Side-chain variants of a nanobody designed against a YdhG-like protein

The target was a YdhG-like domain-containing protein from Bacillales.

Target sequence: MTKQKPQNIDEYVSQFPLETQRTLNALLTCLSEVVPEAEKGLKWGVPAFTYRRVLFTVGAFKNHINFYPTPATINTFNKELKPFSTTKSAIQLQLNQPLPFKLIREIARHRFKDVVENDAKWM

Starting nanobody (both chains numbered sequentially): QWQLVESGGGLVQAGGSLRLSCTASGFTLDDAYVGWYRQTAGNEREWVAFIFPGGDTDYADSVKGRFTISRDNAKNTVYLQMNSLKPEDTAVYYCAASTHDIIDPSWGQGTPVTVSS

The predicted pose of the binder on its target:
């Protein structure tokens, strides 16, 4: 296992503590199930799902994991996201908290549909 | 596609500080993935620091604790605050930015930094 520069998603995940690995894998599996058509790899050093455009990315940090589904998508789900920490571009998912899988699937599906039907850009 | 301009480089003694700026025109750096890289002669560009959409950051081990990347959306600018500089930090520093729409990064022209012993 290299610590310097991961070359794929598995290597990226393996560099984190076990608790973070569990949350990352759960999120990545959820996203993969929603958009099996997406190509998966690393972009900007983090897991990225691509279909025509980058659909969303996932990044792990010291105390949380971010899901980046675009600012427009976050705005669309503003009401549903009220119980969660968000920024303009990120949904912050706390370690040791249950993932909101139902909402994550809805958000990912919405972003995918928007790209396919409307060629939706990042903003 | 974008124009990025790095500034703030120069000559500084070891132990000193510099603040580099990366300013965009024709594009907003808000919600962009922005990184600082550096290059010495005959070598590949080396990743230094990164700021993600939403404001989280990451650093190369060689600069962690000494360098800080930050974003000022009002000025459409990303900064690299470089403290406790060492001669090994001597390089041309580049910023690069990209988004989900632009997979390949846009690069600036670079700003040279020389750290004397």

All structures and outcomes described here were computed predictions of the interface, and none was measured in a laboratory.

1. Engineered into the starting design, S98V was predicted to loosen binding to the target. In the binder's CDR3, S98 had rested against target W44 and formed a hydrogen bond with it. Valine kept the contact but had no hydroxyl for the bond, and its branched side chain may have been awkward so near the indole. A new contact between binder D31 and target M123 did not compensate, and the edit was dropped.

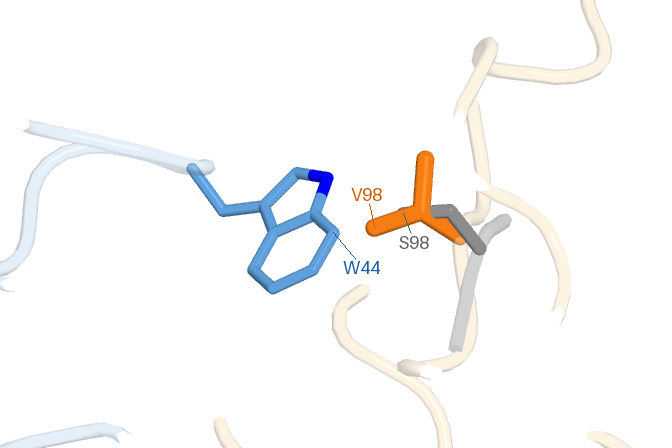
S98V beside target W44, with the old side chain in gray, the new one in orange and the target in blue. Here and below, any dashes link polar atoms that lie close in one sampled model; a bond that most other predictions lack is treated as absent in the text.

2. S98G was expected to improve binding, and this variant became the current lead. Glycine gave up the hydrogen bond and only grazed target W44. Meanwhile, binder H100 left W44, met target T70 and bonded to the backbone of target Y68, a residue that binder F52 now also touched. Room or flexibility at position 98 therefore seemed more valuable than the serine's bond, perhaps because it let CDR3 settle differently.

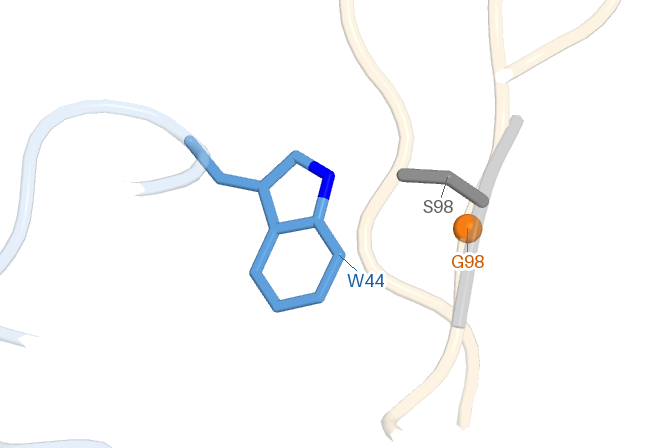
The S98G edit, shown with target W44.

3. Under the F52G variant, the modelled interaction with the target was strongly disfavoured. The ring of F52, in CDR2, had lain against target V46, F61 and Y68. Without it, the binder could not be placed reliably on the target, suggesting that covering this hydrophobic patch was central to the interface. F52 was retained.

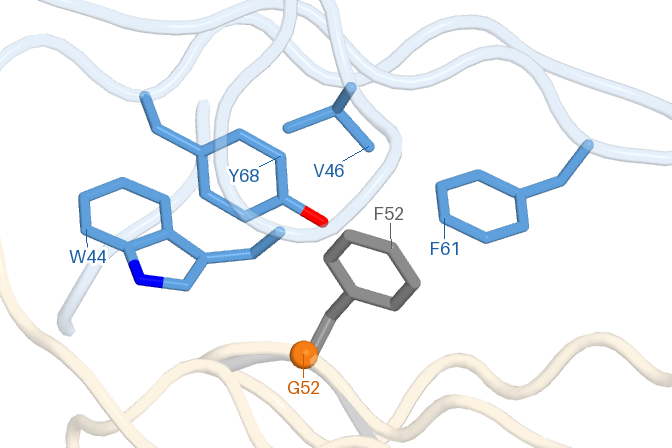
F52G among target residues W44, V46, F61 and Y68.

4. With T99I, the binder was expected to bind less tightly than the current lead. This CDR3 threonine had contacted target W122, whereas isoleucine merely brushed target W44. Its binder neighbour H100 lost both its packing and its backbone pairing with target V54, as well as its bond to the target Y68 backbone. The larger, nonpolar side chain apparently disturbed the loop and was not kept.

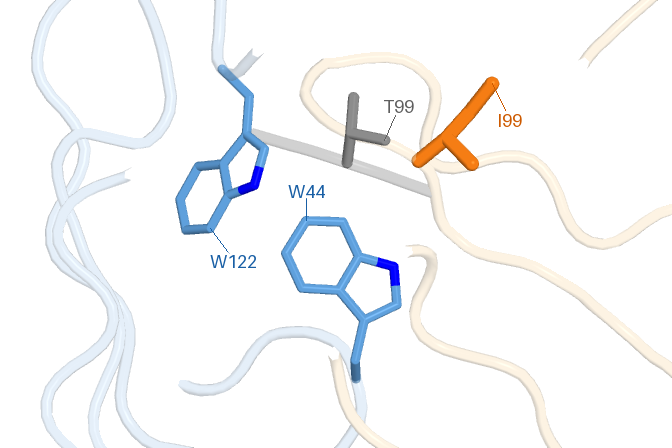
T99I, with target tryptophans W44 and W122.

5. Once T99Y and I103W were made in CDR3, the binder was predicted to grip the target more loosely. Position 99 exchanged target W122 for M123, position 103 added target V54 to its contact with K43, and binder P105 reached target W44. However, binder H100 lost its bonds to the backbones of target V54 and Y68, and binder D31 lost its packing against target K88. These losses may have outweighed the added aromatic surface, although neither edit could be blamed separately. Both were set aside.

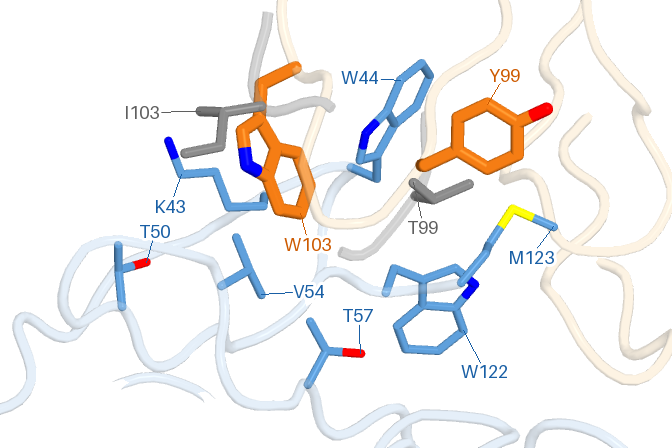
T99Y and I103W, with target residues including K43, W44, V54, W122 and M123.

6. Introduced together into the current lead, D56Y and T99M loosened predicted binding greatly and were discarded. D56 in CDR2 had touched target F61 and hydrogen-bonded to H64 and N66, while binder T99 had met target W122. The variant yielded no dependable arrangement of the complex. A bulky tyrosine plausibly fitted the aspartate's polar site poorly, but its effect could not be separated from that of the methionine.

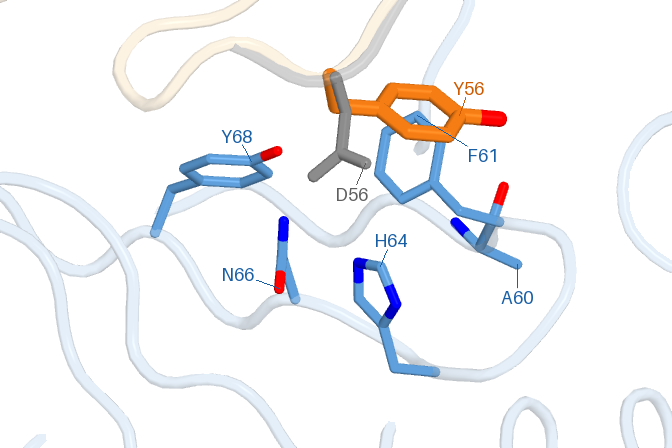
D56Y near target F61, H64 and N66, with the variant laid onto the earlier design's pose.

7. H100D was expected to weaken binding severely. The CDR3 histidine had contacted target V54, T70 and W122 and bonded to the backbones of V54 and Y68. Aspartate instead lay against target R53, K121 and W122, bonding to the backbones of V54 and W122, while binder T99 and D101 both lost hold of W122. The new carboxylate may have competed for the basic site that D101 already occupied. Histidine stayed.

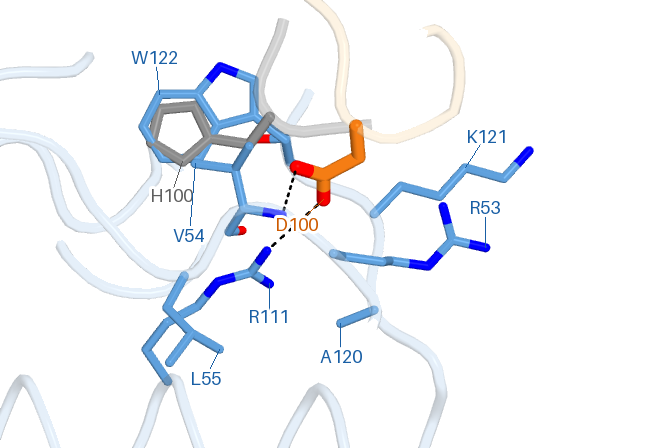
H100D, with target residues including R53, V54, K121 and W122.

8. For the D101S variant, interaction with the target was computed to be much less favourable, and the current lead stood. D101 in CDR3 had formed a salt bridge with target R53, leaned on K121 and W122, and bonded to the W122 backbone. Serine kept only a glancing contact with R53, probably because it had neither the charge nor the reach for this positively charged site.

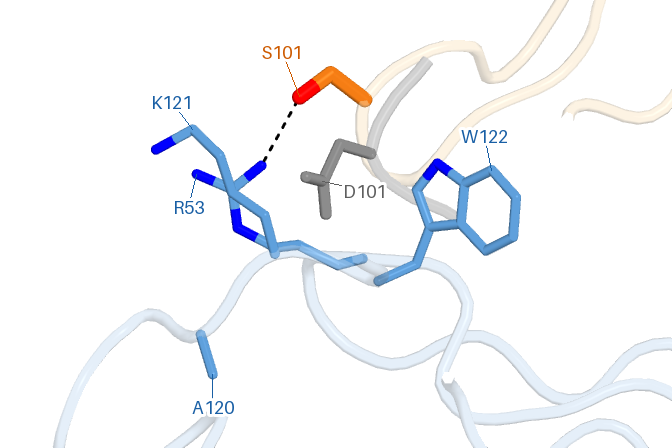
D101S beside target R53, A120, K121 and W122.

9. With T99N, the binder was expected to bind more tightly, and the edit joined S98G in the current lead. Asparagine contacted target W122, as threonine had. The difference appeared at binder H100, which gained contacts with target F56 and T57 and traded its bond to the Y68 backbone for an additional one to the V54 backbone. A polar residue without branching at the beta carbon may have allowed the loop to seat its histidine better.

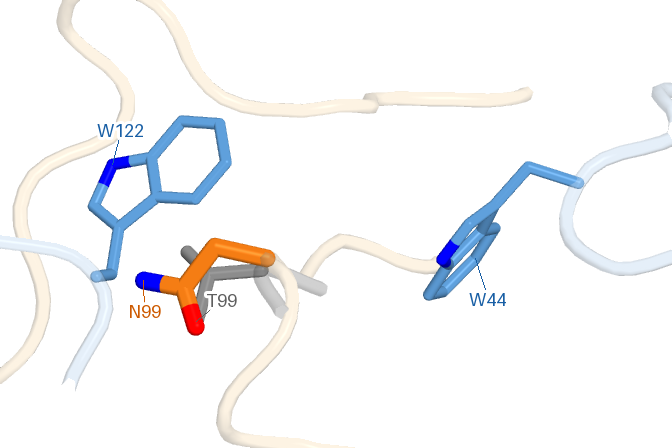
The T99N edit, shown with target W44 and W122.

10. Once D58N was made, the binder was predicted to grip the target about as tightly as the current lead did. The CDR2 aspartate had no persistent partner on the target, while the neutral asparagine lay against target F61. Removing the charge and adding this contact brought no evident net benefit, so D58 remained.

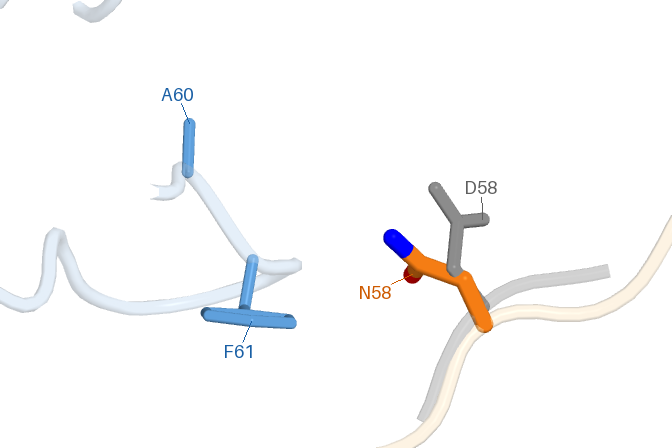
D58N next to target A60 and F61.

11. Built into the current lead, Y33T loosened the modelled binding and was not adopted. Y33 in CDR1 had touched target W44 and W122 and hydrogen-bonded to T57; of these, threonine reached only W44. Binder F52 also parted from target Y68, binder P53 parted from target W122, and binder H100 lost its additional bond to target V54. A hydroxyl seemed to be of little use here without the ring that carried it across the interface.

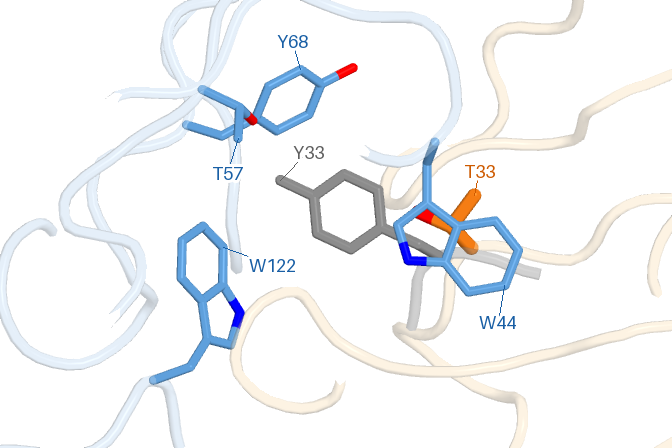
Y33T among target W44, T57, Y68 and W122.

12. The CDR3 pair H100F and I102R was expected to weaken binding. Phenylalanine kept target V54, T57 and W122 and added K43 and W44, but lost F56, Y68, T70 and the hydrogen bonds to V54. I102 had skimmed target W44, whereas arginine found no lasting partner. Binder Y33, P53 and N99 all lost target W122, although binder D101 gained a bond to the target M123 backbone. Losing the histidine's polar ring was a plausible cause, but the pair did not isolate it. Neither edit was kept.

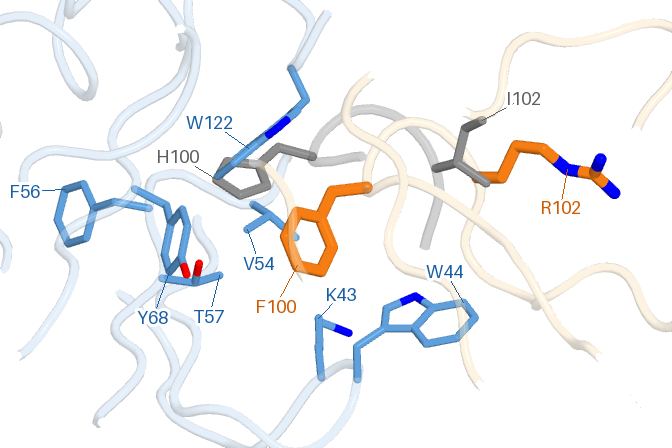
H100F and I102R, with target residues including K43, W44, V54, T57 and W122.

13. Under the P53Y variant, the predicted interaction was heavily disfavoured. The CDR2 proline had nestled against target Y68 and W122, and with tyrosine no trustworthy placement of the binder emerged. The larger ring may not have fitted, or the loop may have depended on proline's restricted backbone. The current lead kept P53.

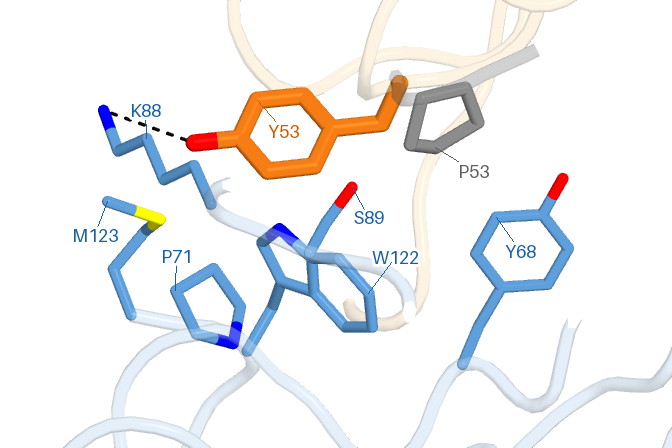
P53Y, with target residues including Y68, P71 and W122.

14. With H100D, now made alongside N99, the binder was expected to bind far less tightly. Aspartate touched target V54, K121 and W122, but gave up the histidine's bonds to V54 and its contacts with F56, T57, Y68 and T70. Binder P53 and N99 lost target W122, and binder D101 lost its bond to that residue, while binder D31 gained target M123. As in step 7, a short acid seemed a poor substitute for the ring, and it was rejected.

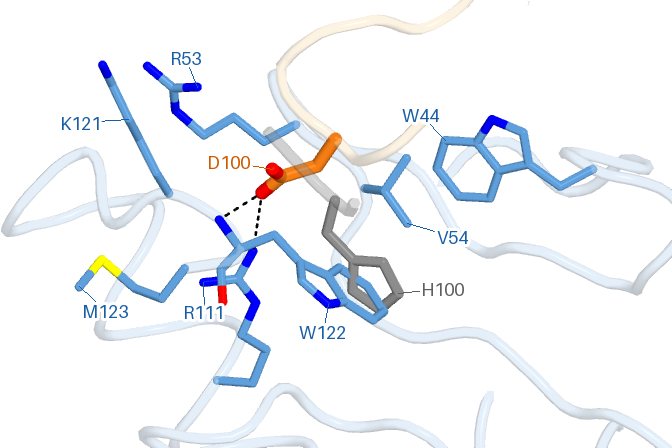
H100D in the N99 background, with target residues including R53, V54, K121 and W122.

15. Once G98I was made, the binder's predicted grip was much looser than that of the current lead. Isoleucine made fuller contact with target W44 than glycine had, but binder H100 lost target F56 and Y68 and its additional bond to V54. Together with steps 1 and 2, this suggested that bulk at position 98 hindered the fit of CDR3, even when it touched the target. Glycine was retained.

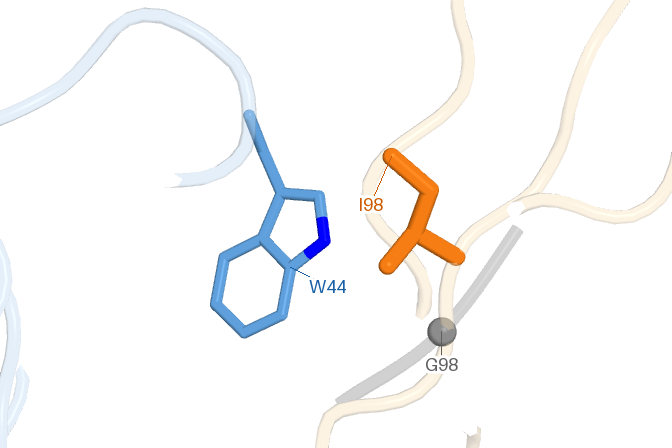
The G98I edit beside target W44.

16. Placed in the current lead, Y33P was predicted to loosen binding drastically, and it was discarded. No reliable bound structure was obtained, so the new contacts were unknown. Proline lacked both the aromatic ring that had met target W44 and W122 and the hydroxyl that had bonded to target T57. It may also have distorted CDR1, which would explain why it fared worse than threonine.

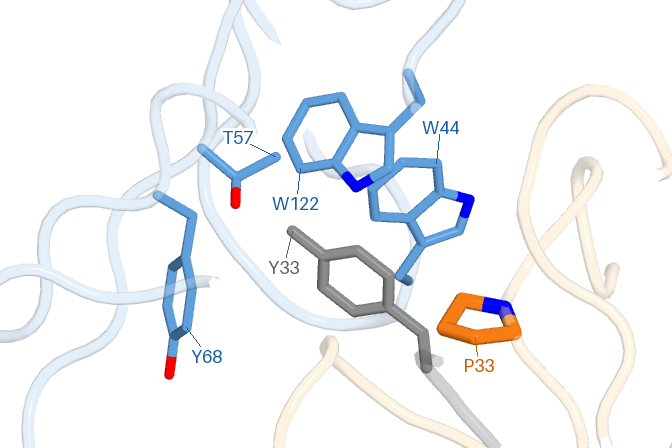
Y33P, shown with target W44, T57, Y68 and W122.

17. D101Y was expected to weaken binding greatly. Tyrosine made no consistent target contact, forfeiting the aspartate's salt bridge to target R53 and its hold on K121 and W122. Binder P53 also lost target W122, and binder H100 lost target T70 and its additional bond to V54. Since both a small and a large neutral residue had fared badly, the site appeared to prefer a compact carboxylate. D101 stayed.

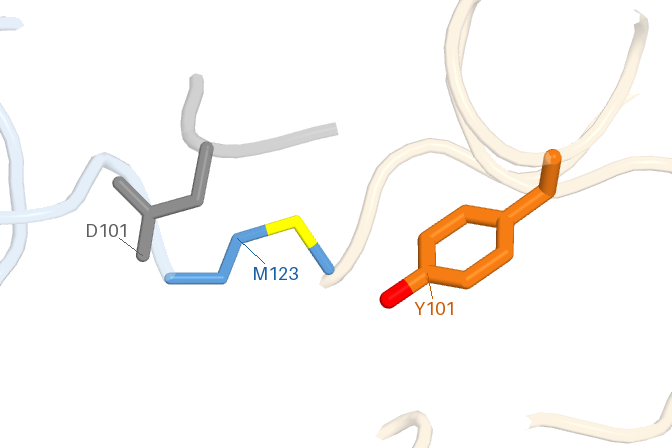
D101Y and target M123, with the old binder laid onto the new pose.

18. Under the variant combining L29V and F50Y, interaction with the target was predicted to be favoured, and both edits were carried forward. Position 29 in CDR1 had no stable target contact before or after. In CDR2, Y50 preserved the phenylalanine's contact with target W44 and extended to G45. Binder D31 exchanged a hydrogen bond to target S89 for a salt bridge with K88, binder D101 replaced its salt bridge to target R53 with a backbone hydrogen bond, and binder H100 lost its additional bond to target V54. Tyrosine's longer reach may have helped, but an indirect effect of V29 on CDR1 could not be excluded.

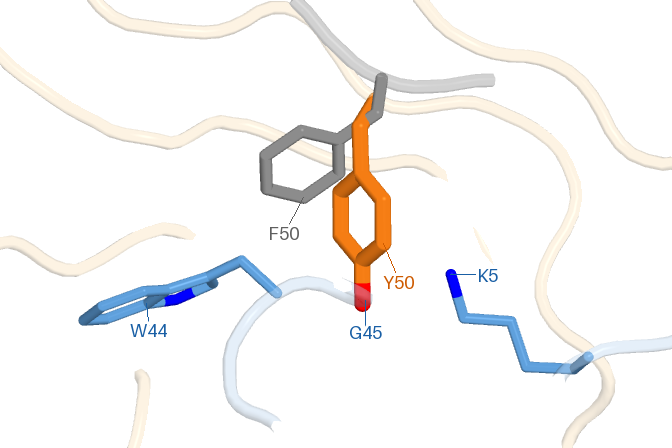
F50Y beside target K5, W44 and G45.

The best design overall was that of step 18, which carried L29V, F50Y, S98G and T99N. Its interface was modelled with confidence, and it ranked far above the starting design in predicted binding.

Final sequence: QWQLVESGGGLVQAGGSLRLSCTASGFTVDDAYVGWYRQTAGNEREWVAYIFPGGDTDYADSVKGRFTISRDNAKNTVYLQMNSLKPEDTAVYYCAAGNHDIIDPSWGQGTPVTVSS

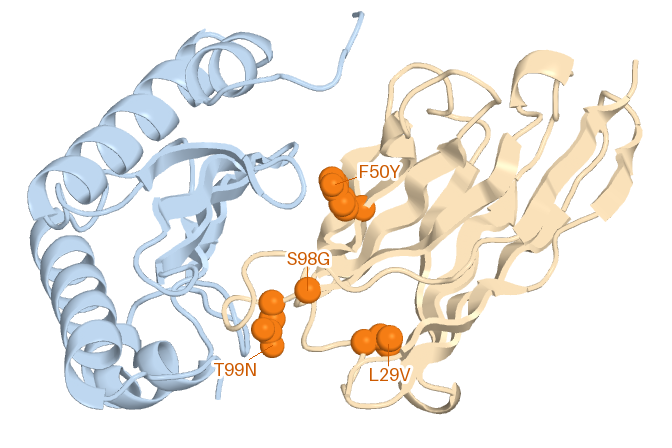
The whole final complex, with the target in pale blue, the binder in pale orange and the side chains that differ from the start as orange spheres.

Against this target, the predictions favoured ring-shaped side chains in CDR1 and CDR2 to cover a largely aromatic surface. Binder Y33 spanned target W44 and W122 while bonding to T57, binder F52 covered target V46, F61 and Y68, and the compact binder P53 met target Y68 and W122. Tyrosine at binder position 50 and aspartate at 56, the latter bonded to target H64 and N66, also appeared suitable, although each was tested only in a paired edit.

In CDR3, the predictions favoured histidine at position 100, paired with the target V54 backbone and surrounded by target F56, T57, Y68, T70 and W122, and aspartate at 101, beside target R53, K121 and W122. Glycine at 98 and asparagine at 99 seemed to help mainly by positioning the histidine. The changes to avoid, on these predictions, were branched hydrophobic residues at 98 or 99, an acid at 100, loss of the acid at 101, loss of the aromatic ring at 33 or 52, and a bulky replacement for the proline at 53.